The target is an acylphosphatase from the DPANN group of archaea. Its site is a mostly helical patch of surface where hydrophobic side chains lie among charged ones. All structures and outcomes here are computed predictions, and none has been measured experimentally.

Target sequence: MRRVKVIIYGDVQGKYFRAGIKEKALFLDLNGYVKNNDDGSVTAILEGDDADIEEMIEFCKEGVRGASVDDVEVIEQDFKEEFDDFEIRY

The starting design is an 87-residue minibinder: QLSDEELKRQFLSKKNDPAARKVAERAKEKFEKEGSKEAKKAARILDRLMTLSPAPASILLEFVLQDPFMREAFRNVIGLFLEAIAQ

The two are predicted to dock like this:
């Protein structure tokens, strides 16, 4: 079990980007949340299995239809078991 | 045999039918009883698909249909939906 903060830069605040991340997280059995940041980037907090987190990071780099991803920053955090679902936060 | 696009359309249009919801509940119970990691994942994903609105359900179904095990499991469930509703 692992926890990461992922910051996604680019043209990424369209309606479908966060929805795509949420549904991928549900498919991968990842917990946490995704939100738009005031600077135009998107932050996702991910808790779960290492392999599933790596797959999510790769998904973020590819981007969802209608998004253009310029960069993805991954910040390791201590696993806290803080979440029991995955949500879009506003 | 239905295409992936038709499977998605049939699932989304039928999932709120009372007959389909009974089929889904039985399928979830059967997956949970099988107890493998894949079957437990299928039960969890089926449960979420039955409660999601159409747009996020369509997105999650795309991921389901890309996985060979999940695809076959959900193809069977959708077939049972159509049989149950036709009664």
């Amino acid at each position: 079990m692992r926890r990461v903060k992922v910051i996604i830069y680019g043209d990424v605040q369209g309606k479908y980007f966060r929805a795509g991340i949420k549904e991928k997280a549900l498919f991968l059995d990842l917990n946490g949340y995704v939100k738009n940041n005031d600077d135009g980037s998107v932050t996702a907090i991910l808790e779960g299995d290492d392999a599933d987190i790596e797959e999510m990071i790769e998904f973020c780099k590819e981007g969802v239809r209608g998004a253009s991803v310029d960069d993805v920053e991954v910040i390791e955090q201590d696993f806290k078991e803080e979440f029991d679902d995955f949500e879009i936060r506003y | 045999q239905l295409s992936d696009e038709e499977l998605k359309r049939q699932f989304l249009s039928k999932k709120n039918d009372p007959a389909a919801r009974k089929v889904a509940e039985r399928a979830k119970e059967k997956f949970e009883k099988e107890g493998s990691k894949e079957a437990k994942k299928a039960a969890r994903i089926l449960d979420r698909l039955m409660t999601l609105s159409p747009a996020p359900a369509s997105i999650l179904l795309e991921f389901v249909l890309q996985d060979p095990f999940m695809r076959e499991a959900f193809r069977n469930v959708i077939g049972l939906f159509l049989e149950a509703i036709a009664q």

The site comprises target Ala19, Gly20, Glu23, Lys24, Leu26, Phe27, Leu28 and Phe59 in helices, and Asp29 in a loop. The binder faces it mainly with helices 3 and 4. Every swap is in the binder, and each mutant is made from, and compared with, the best design so far.

The first mutant, p.Val64Met, changes a helix 4 valine that rests against target Phe27. It ranks lower, and no reliable bound arrangement emerges. Methionine may be too long for a space that suits compact valine.

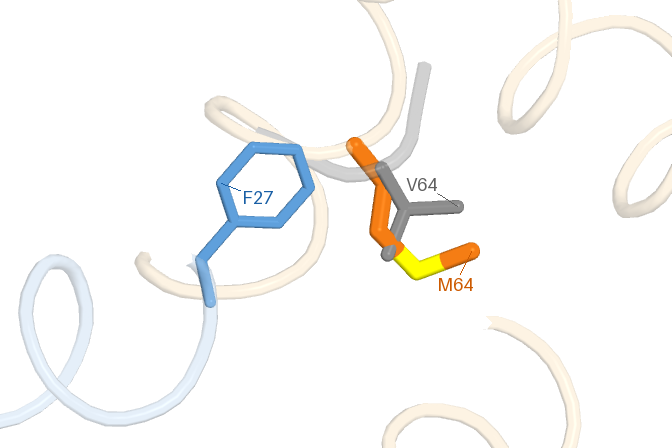
Close-up of p.Val64Met with target Phe27, showing the old side chain in gray, the new one in orange and the target in blue. Each close-up shows one of several predicted models, with close polar atoms joined by dashes; the text follows the consensus of the predictions, so the two can differ.

Next door, p.Phe63Thr replaces a ring that touches target Glu23, Lys24, Phe27 and Phe59. The swap is expected to hurt, and the binder's placement becomes uncertain. Small, polar threonine probably cannot cover the target's aromatic rings and the carbon stems of its charged residues.

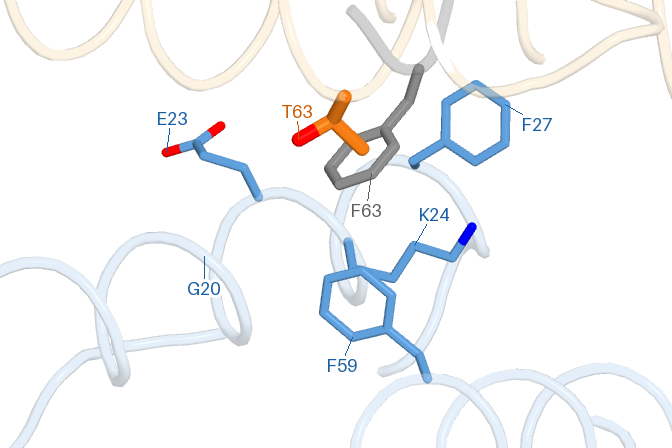
The p.Phe63Thr swap among target Gly20, Glu23, Lys24, Phe27 and Phe59.

In helix 5, p.Ile78Phe alters a residue with no lasting target contact. The ranking hardly moves. Phenylalanine finds no regular partner either, which likely explains the indifference, and the swap is not kept.

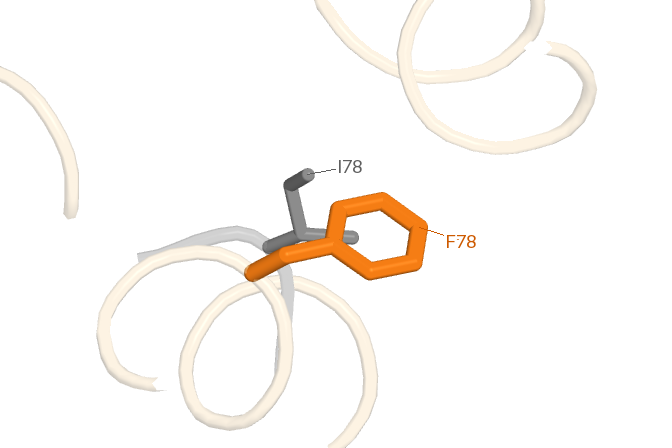
The p.Ile78Phe swap, with no target residue near enough to draw.

The mutant p.Lys41Asn + p.Pro56Ala + p.Leu60Arg spans both interface helices. Lys41, in helix 3, leans on target Phe27 and hydrogen-bonds to its backbone; in helix 4, Pro56 meets target Glu23 and Leu60 meets target Phe27. Binding is predicted to weaken, with no dependable model of the complex. A charge in place of leucine could be costly, but the swaps cannot be judged separately.

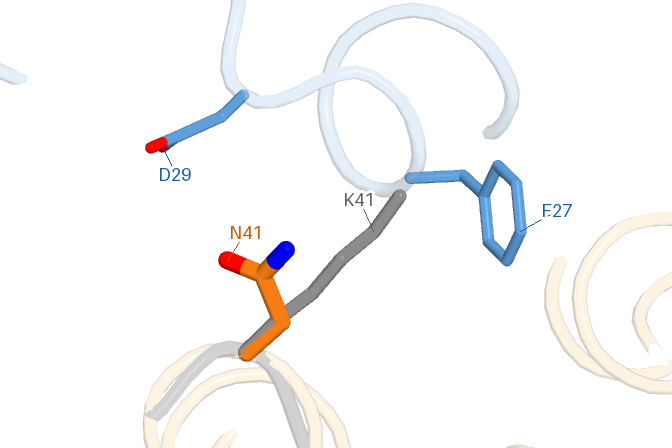
The p.Lys41Asn swap, overlaid on the earlier design's pose, with target Phe27 and Asp29.

In the loop after helix 4, p.Asp67Glu lengthens a residue lying against target Phe27. It ranks about level and is set aside. Glutamate preserves both charge and contact, so the extra carbon seems to matter little.

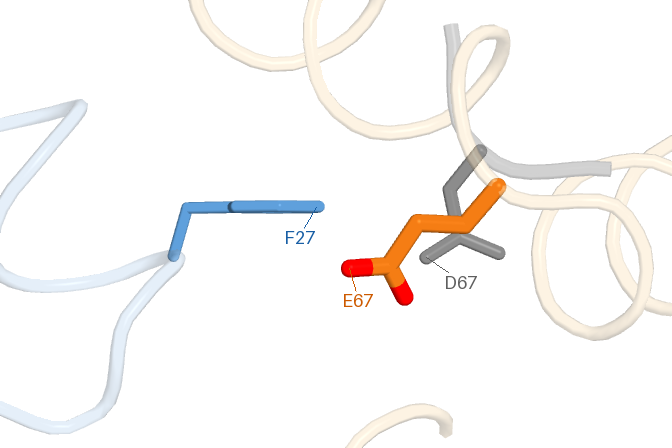
The p.Asp67Glu swap beside target Phe27.

The swap p.Met70Glu replaces a helix 5 methionine that only grazes target Phe27. This mutant ranks lower and cannot be placed with confidence. A charged group may lose favorable contact with water this close to the ring.

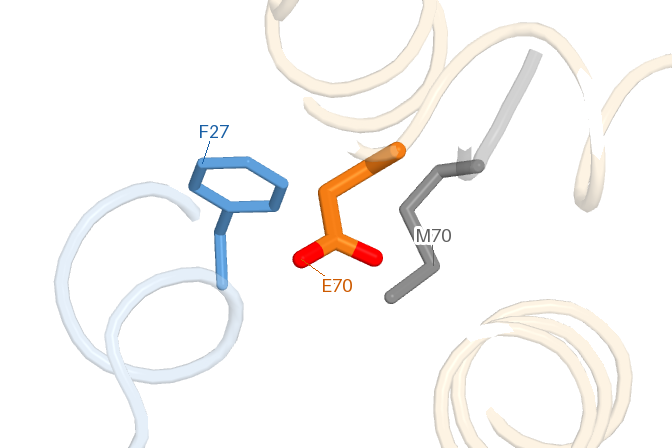
The p.Met70Glu swap near target Phe27.

Next comes p.Arg44Asn + p.Leu60Arg + p.Phe63Met. Arg44, in helix 3, hydrogen-bonds to the backbone of target Leu26 and lies against target Asp29 in a salt bridge, while Leu60 and Phe63 both touch target Phe27. The combination is expected to hurt, and its contacts are unresolved. Losing arginine's reach and charge, disturbing the hydrophobic face, or both could be responsible.

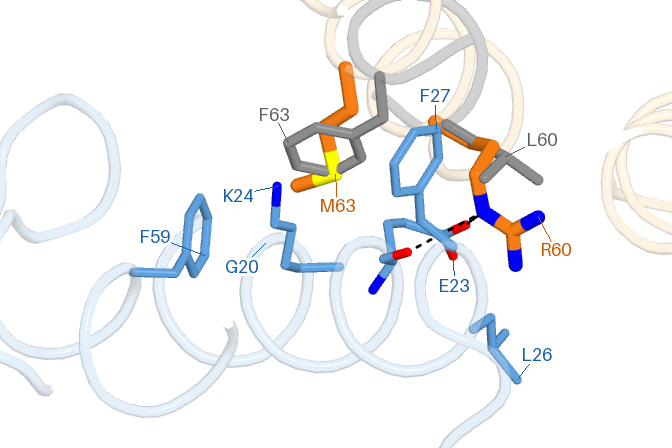
The p.Leu60Arg + p.Phe63Met swaps with target Gly20, Glu23, Lys24, Leu26, Phe27 and Phe59.

Further along helix 3, p.Arg48Trp changes a residue resting on target Leu26. It is predicted to strengthen binding and becomes the best design so far. Tryptophan touches the same leucine, plausibly offering it a better neighbor than charged, flexible arginine.

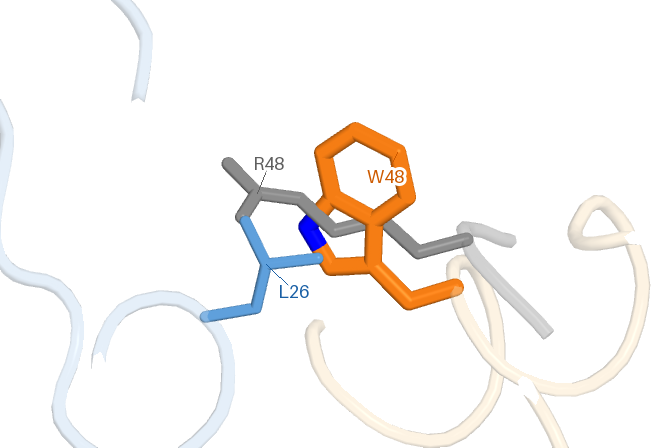
The p.Arg48Trp swap beside target Leu26.

At the same position, p.Trp48Ala trims the side chain on target Leu26 to a methyl group. It ranks higher still and is carried forward. Alanine keeps the contact, binder Leu60 now reaches target Leu26 too, and binder Glu62 gains a salt bridge to target Arg65. Bulk was apparently unnecessary, and a small side chain may let the helices settle closer.

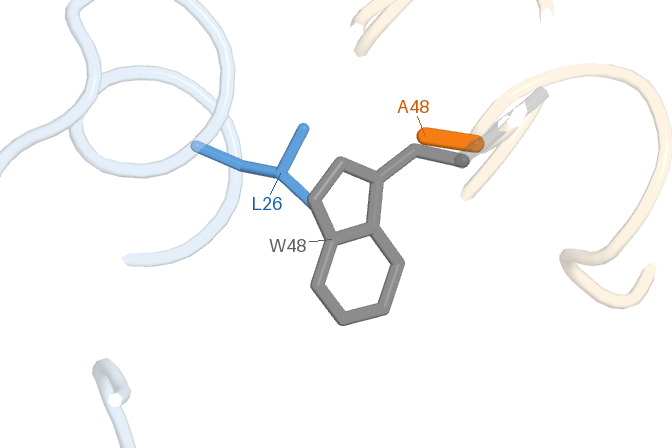
The p.Trp48Ala swap next to target Leu26.

In p.Pro56Val + p.Phe63Ile + p.Met70Leu, the outgoing proline touches target Glu23, the phenylalanine spans target Glu23, Lys24, Phe27 and Phe59, and the methionine by now rests on target Phe27. The mutant ranks far lower. Each replacement keeps those partners, yet contacts shift elsewhere. Binder Ala48 and Leu60 lose target Leu26, and the hydrogen bond to the target Phe27 backbone passes from binder Arg44 to Lys41. Binder Ser58 gains a hydrogen bond to target Arg65, and binder Ile59 meets target Tyr16. Together the swaps may seat the binder less favorably.

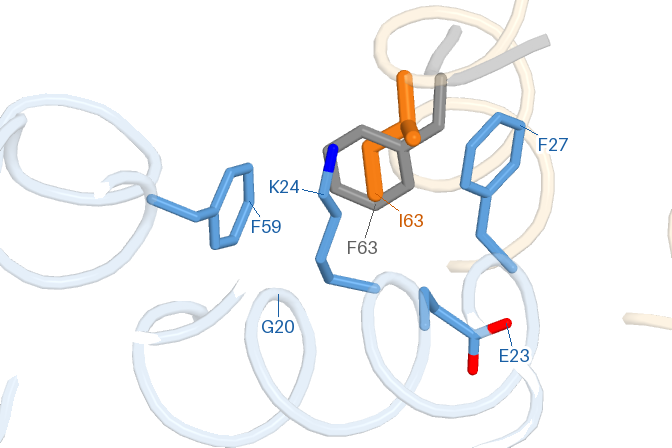
The p.Phe63Ile swap among target Gly20, Glu23, Lys24, Phe27 and Phe59.

With p.Lys41Tyr, a ring replaces the helix 3 lysine lying along target Phe27. Predicted binding weakens sharply, and no convincing complex forms. Lysine's flexible chain may fit where rigid tyrosine cannot.

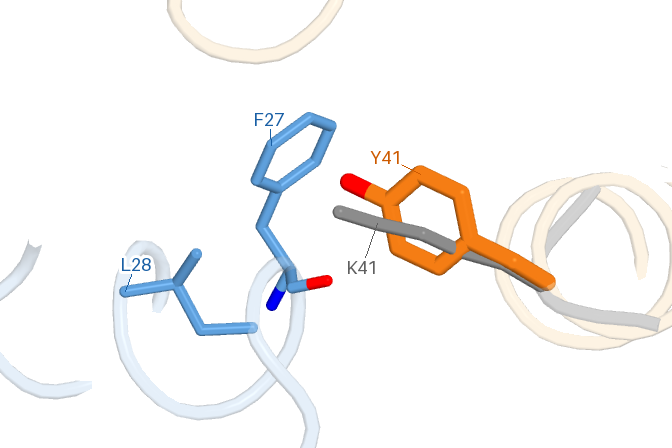
The p.Lys41Tyr swap, overlaid on the earlier design's pose, with target Phe27 and Leu28.

The swap p.Glu62Asp shortens the helix 4 residue paired with target Arg65. Little change is predicted, and glutamate stays. Aspartate loses the salt bridge and has no persistent target contact, suggesting that this pairing contributes little.

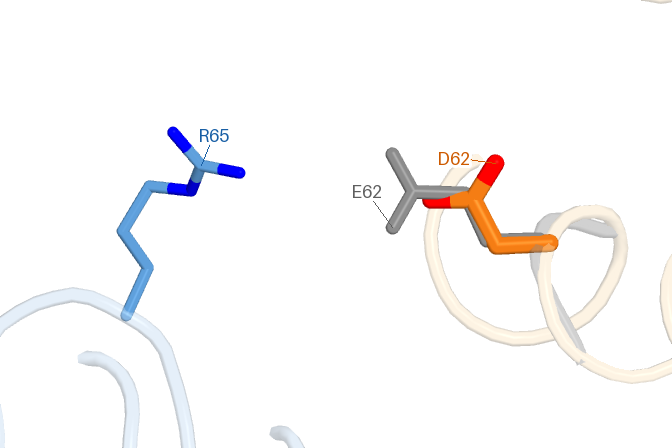
The p.Glu62Asp swap with target Arg65.

Back in helix 5, p.Met70Arg exchanges the methionine on target Phe27 for a positive residue. It is expected to hurt badly, leaving the binder's position in doubt. Since glutamate also ranks lower here, charge of either sign seems unwelcome.

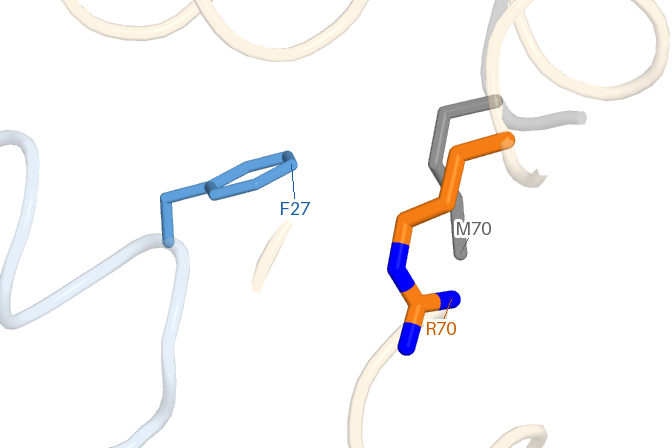
The p.Met70Arg swap near target Phe27.

The mutant p.Arg44Asn + p.Leu60Asp + p.Phe63Asp changes the arginine bonded to target Asp29 and the Leu26 and Phe27 backbone, the leucine on target Leu26 and Phe27, and the ring reaching target Phe27 and Phe59. It ranks far lower, with no trustworthy arrangement. The carboxylates would likely face hydrophobic surface and might repel target Glu23, though their effect is mixed with the loss of arginine.

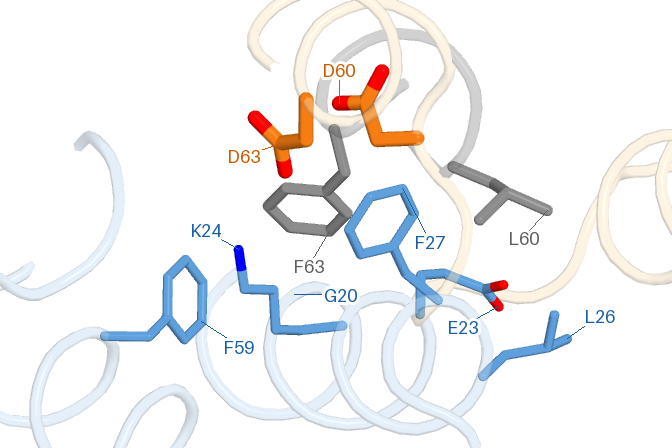
The p.Leu60Asp + p.Phe63Asp swaps, overlaid on the earlier design's pose, with target Gly20, Glu23, Lys24, Leu26, Phe27 and Phe59.

In p.Phe31Tyr + p.Ala48Gly + p.Phe63Leu, Phe31 of helix 2 has no regular target partner, Ala48 touches target Leu26, and Phe63 covers target Glu23, Lys24, Phe27 and Phe59. Weaker binding is predicted. Leucine retains the ring's partners, while neither tyrosine nor glycine holds a target contact. Glycine removes a methyl group and tends to loosen helices, and leucine may fill its space less well, but neither explanation is isolated.

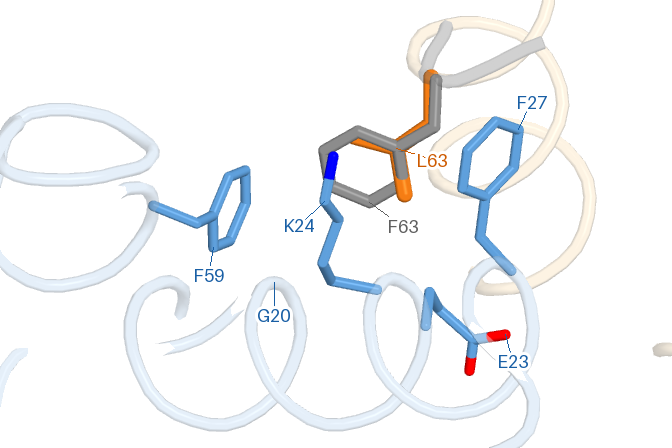
The p.Phe63Leu swap among target Gly20, Glu23, Lys24, Phe27 and Phe59.

The mutant p.Ile45Leu + p.Met70Gln + p.Phe81Met changes Ile45 in helix 3 and Met70, both against target Phe27, along with Phe81 in helix 5, which lacks a stable contact. It is expected to help and becomes the best design so far. Leu45 stays on the ring, while Gln70 and Met81 make no sustained target contact. Leucine may fit better and favors helices, and neutral glutamine may be tolerated where charges are not. The contacts alone do not explain the gain.

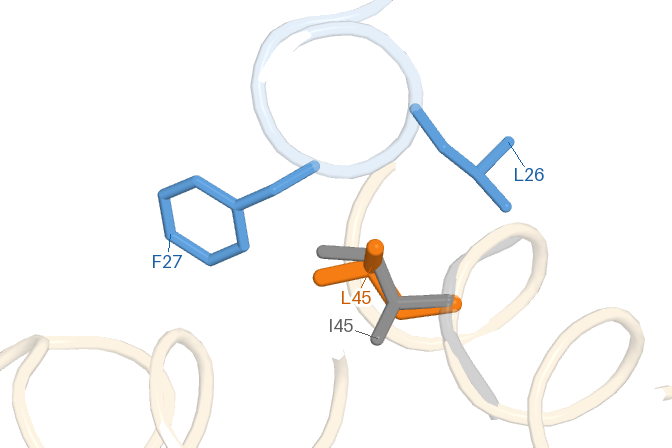
The p.Ile45Leu swap with target Leu26 and Phe27.

In p.Arg44Tyr + p.Leu45Ile + p.Ile59Thr, the outgoing arginine bonds to target Asp29 and the nearby backbone, the leucine touches target Phe27, and the helix 4 isoleucine meets target Ala19 and Glu23. The ranking falls steeply, and the new contacts cannot be read reliably. Tyrosine cannot form the salt bridge and threonine offers less hydrophobic surface, though any of the swaps could contribute.

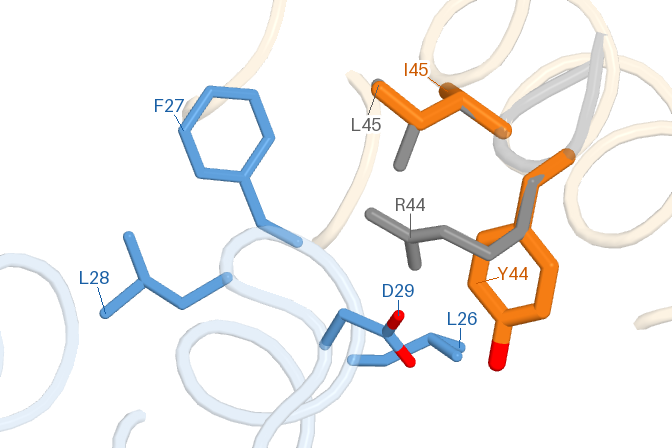
The p.Arg44Tyr + p.Leu45Ile swaps, overlaid on the earlier design's pose, with target Leu26, Phe27, Leu28 and Asp29.

The best design overall carries p.Ile45Leu + p.Arg48Ala + p.Met70Gln + p.Phe81Met. It ranks far higher than the start, and its interface is predicted with confidence.

Final sequence: QLSDEELKRQFLSKKNDPAARKVAERAKEKFEKEGSKEAKKAARLLDALMTLSPAPASILLEFVLQDPFQREAFRNVIGLMLEAIAQ

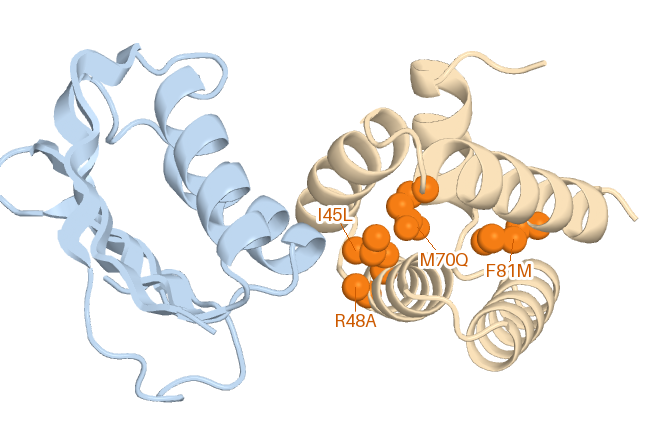
The whole final complex, with the target in pale blue, the binder in pale orange and side chains that differ from the start as orange spheres.

Against this target, the predictions favor a binder that surrounds target Phe27 and covers target Leu26 with closely fitting, largely nonpolar surface. Binder Leu45, Leu60, Phe63 and Val64 supply that surface, flanked by flexible Lys41 and by Asp67, where glutamate does about as well. Binder Pro56 and Ile59 extend it toward target Glu23 and Ala19. Alanine is favored at binder position 48, compact valine at 64 and phenylalanine at 63, where every mutant lacking the ring ranks lower. Binder Arg44 appears worth keeping for its backbone hydrogen bonds and salt bridge to target Asp29, although it is only ever replaced alongside other residues.

The predictions disfavor tyrosine at binder position 41, methionine at 64, a small polar residue at 63 and either charge at 70. On the less certain evidence of combined swaps, they also disfavor charge at 60 or 63 and glycine at 48.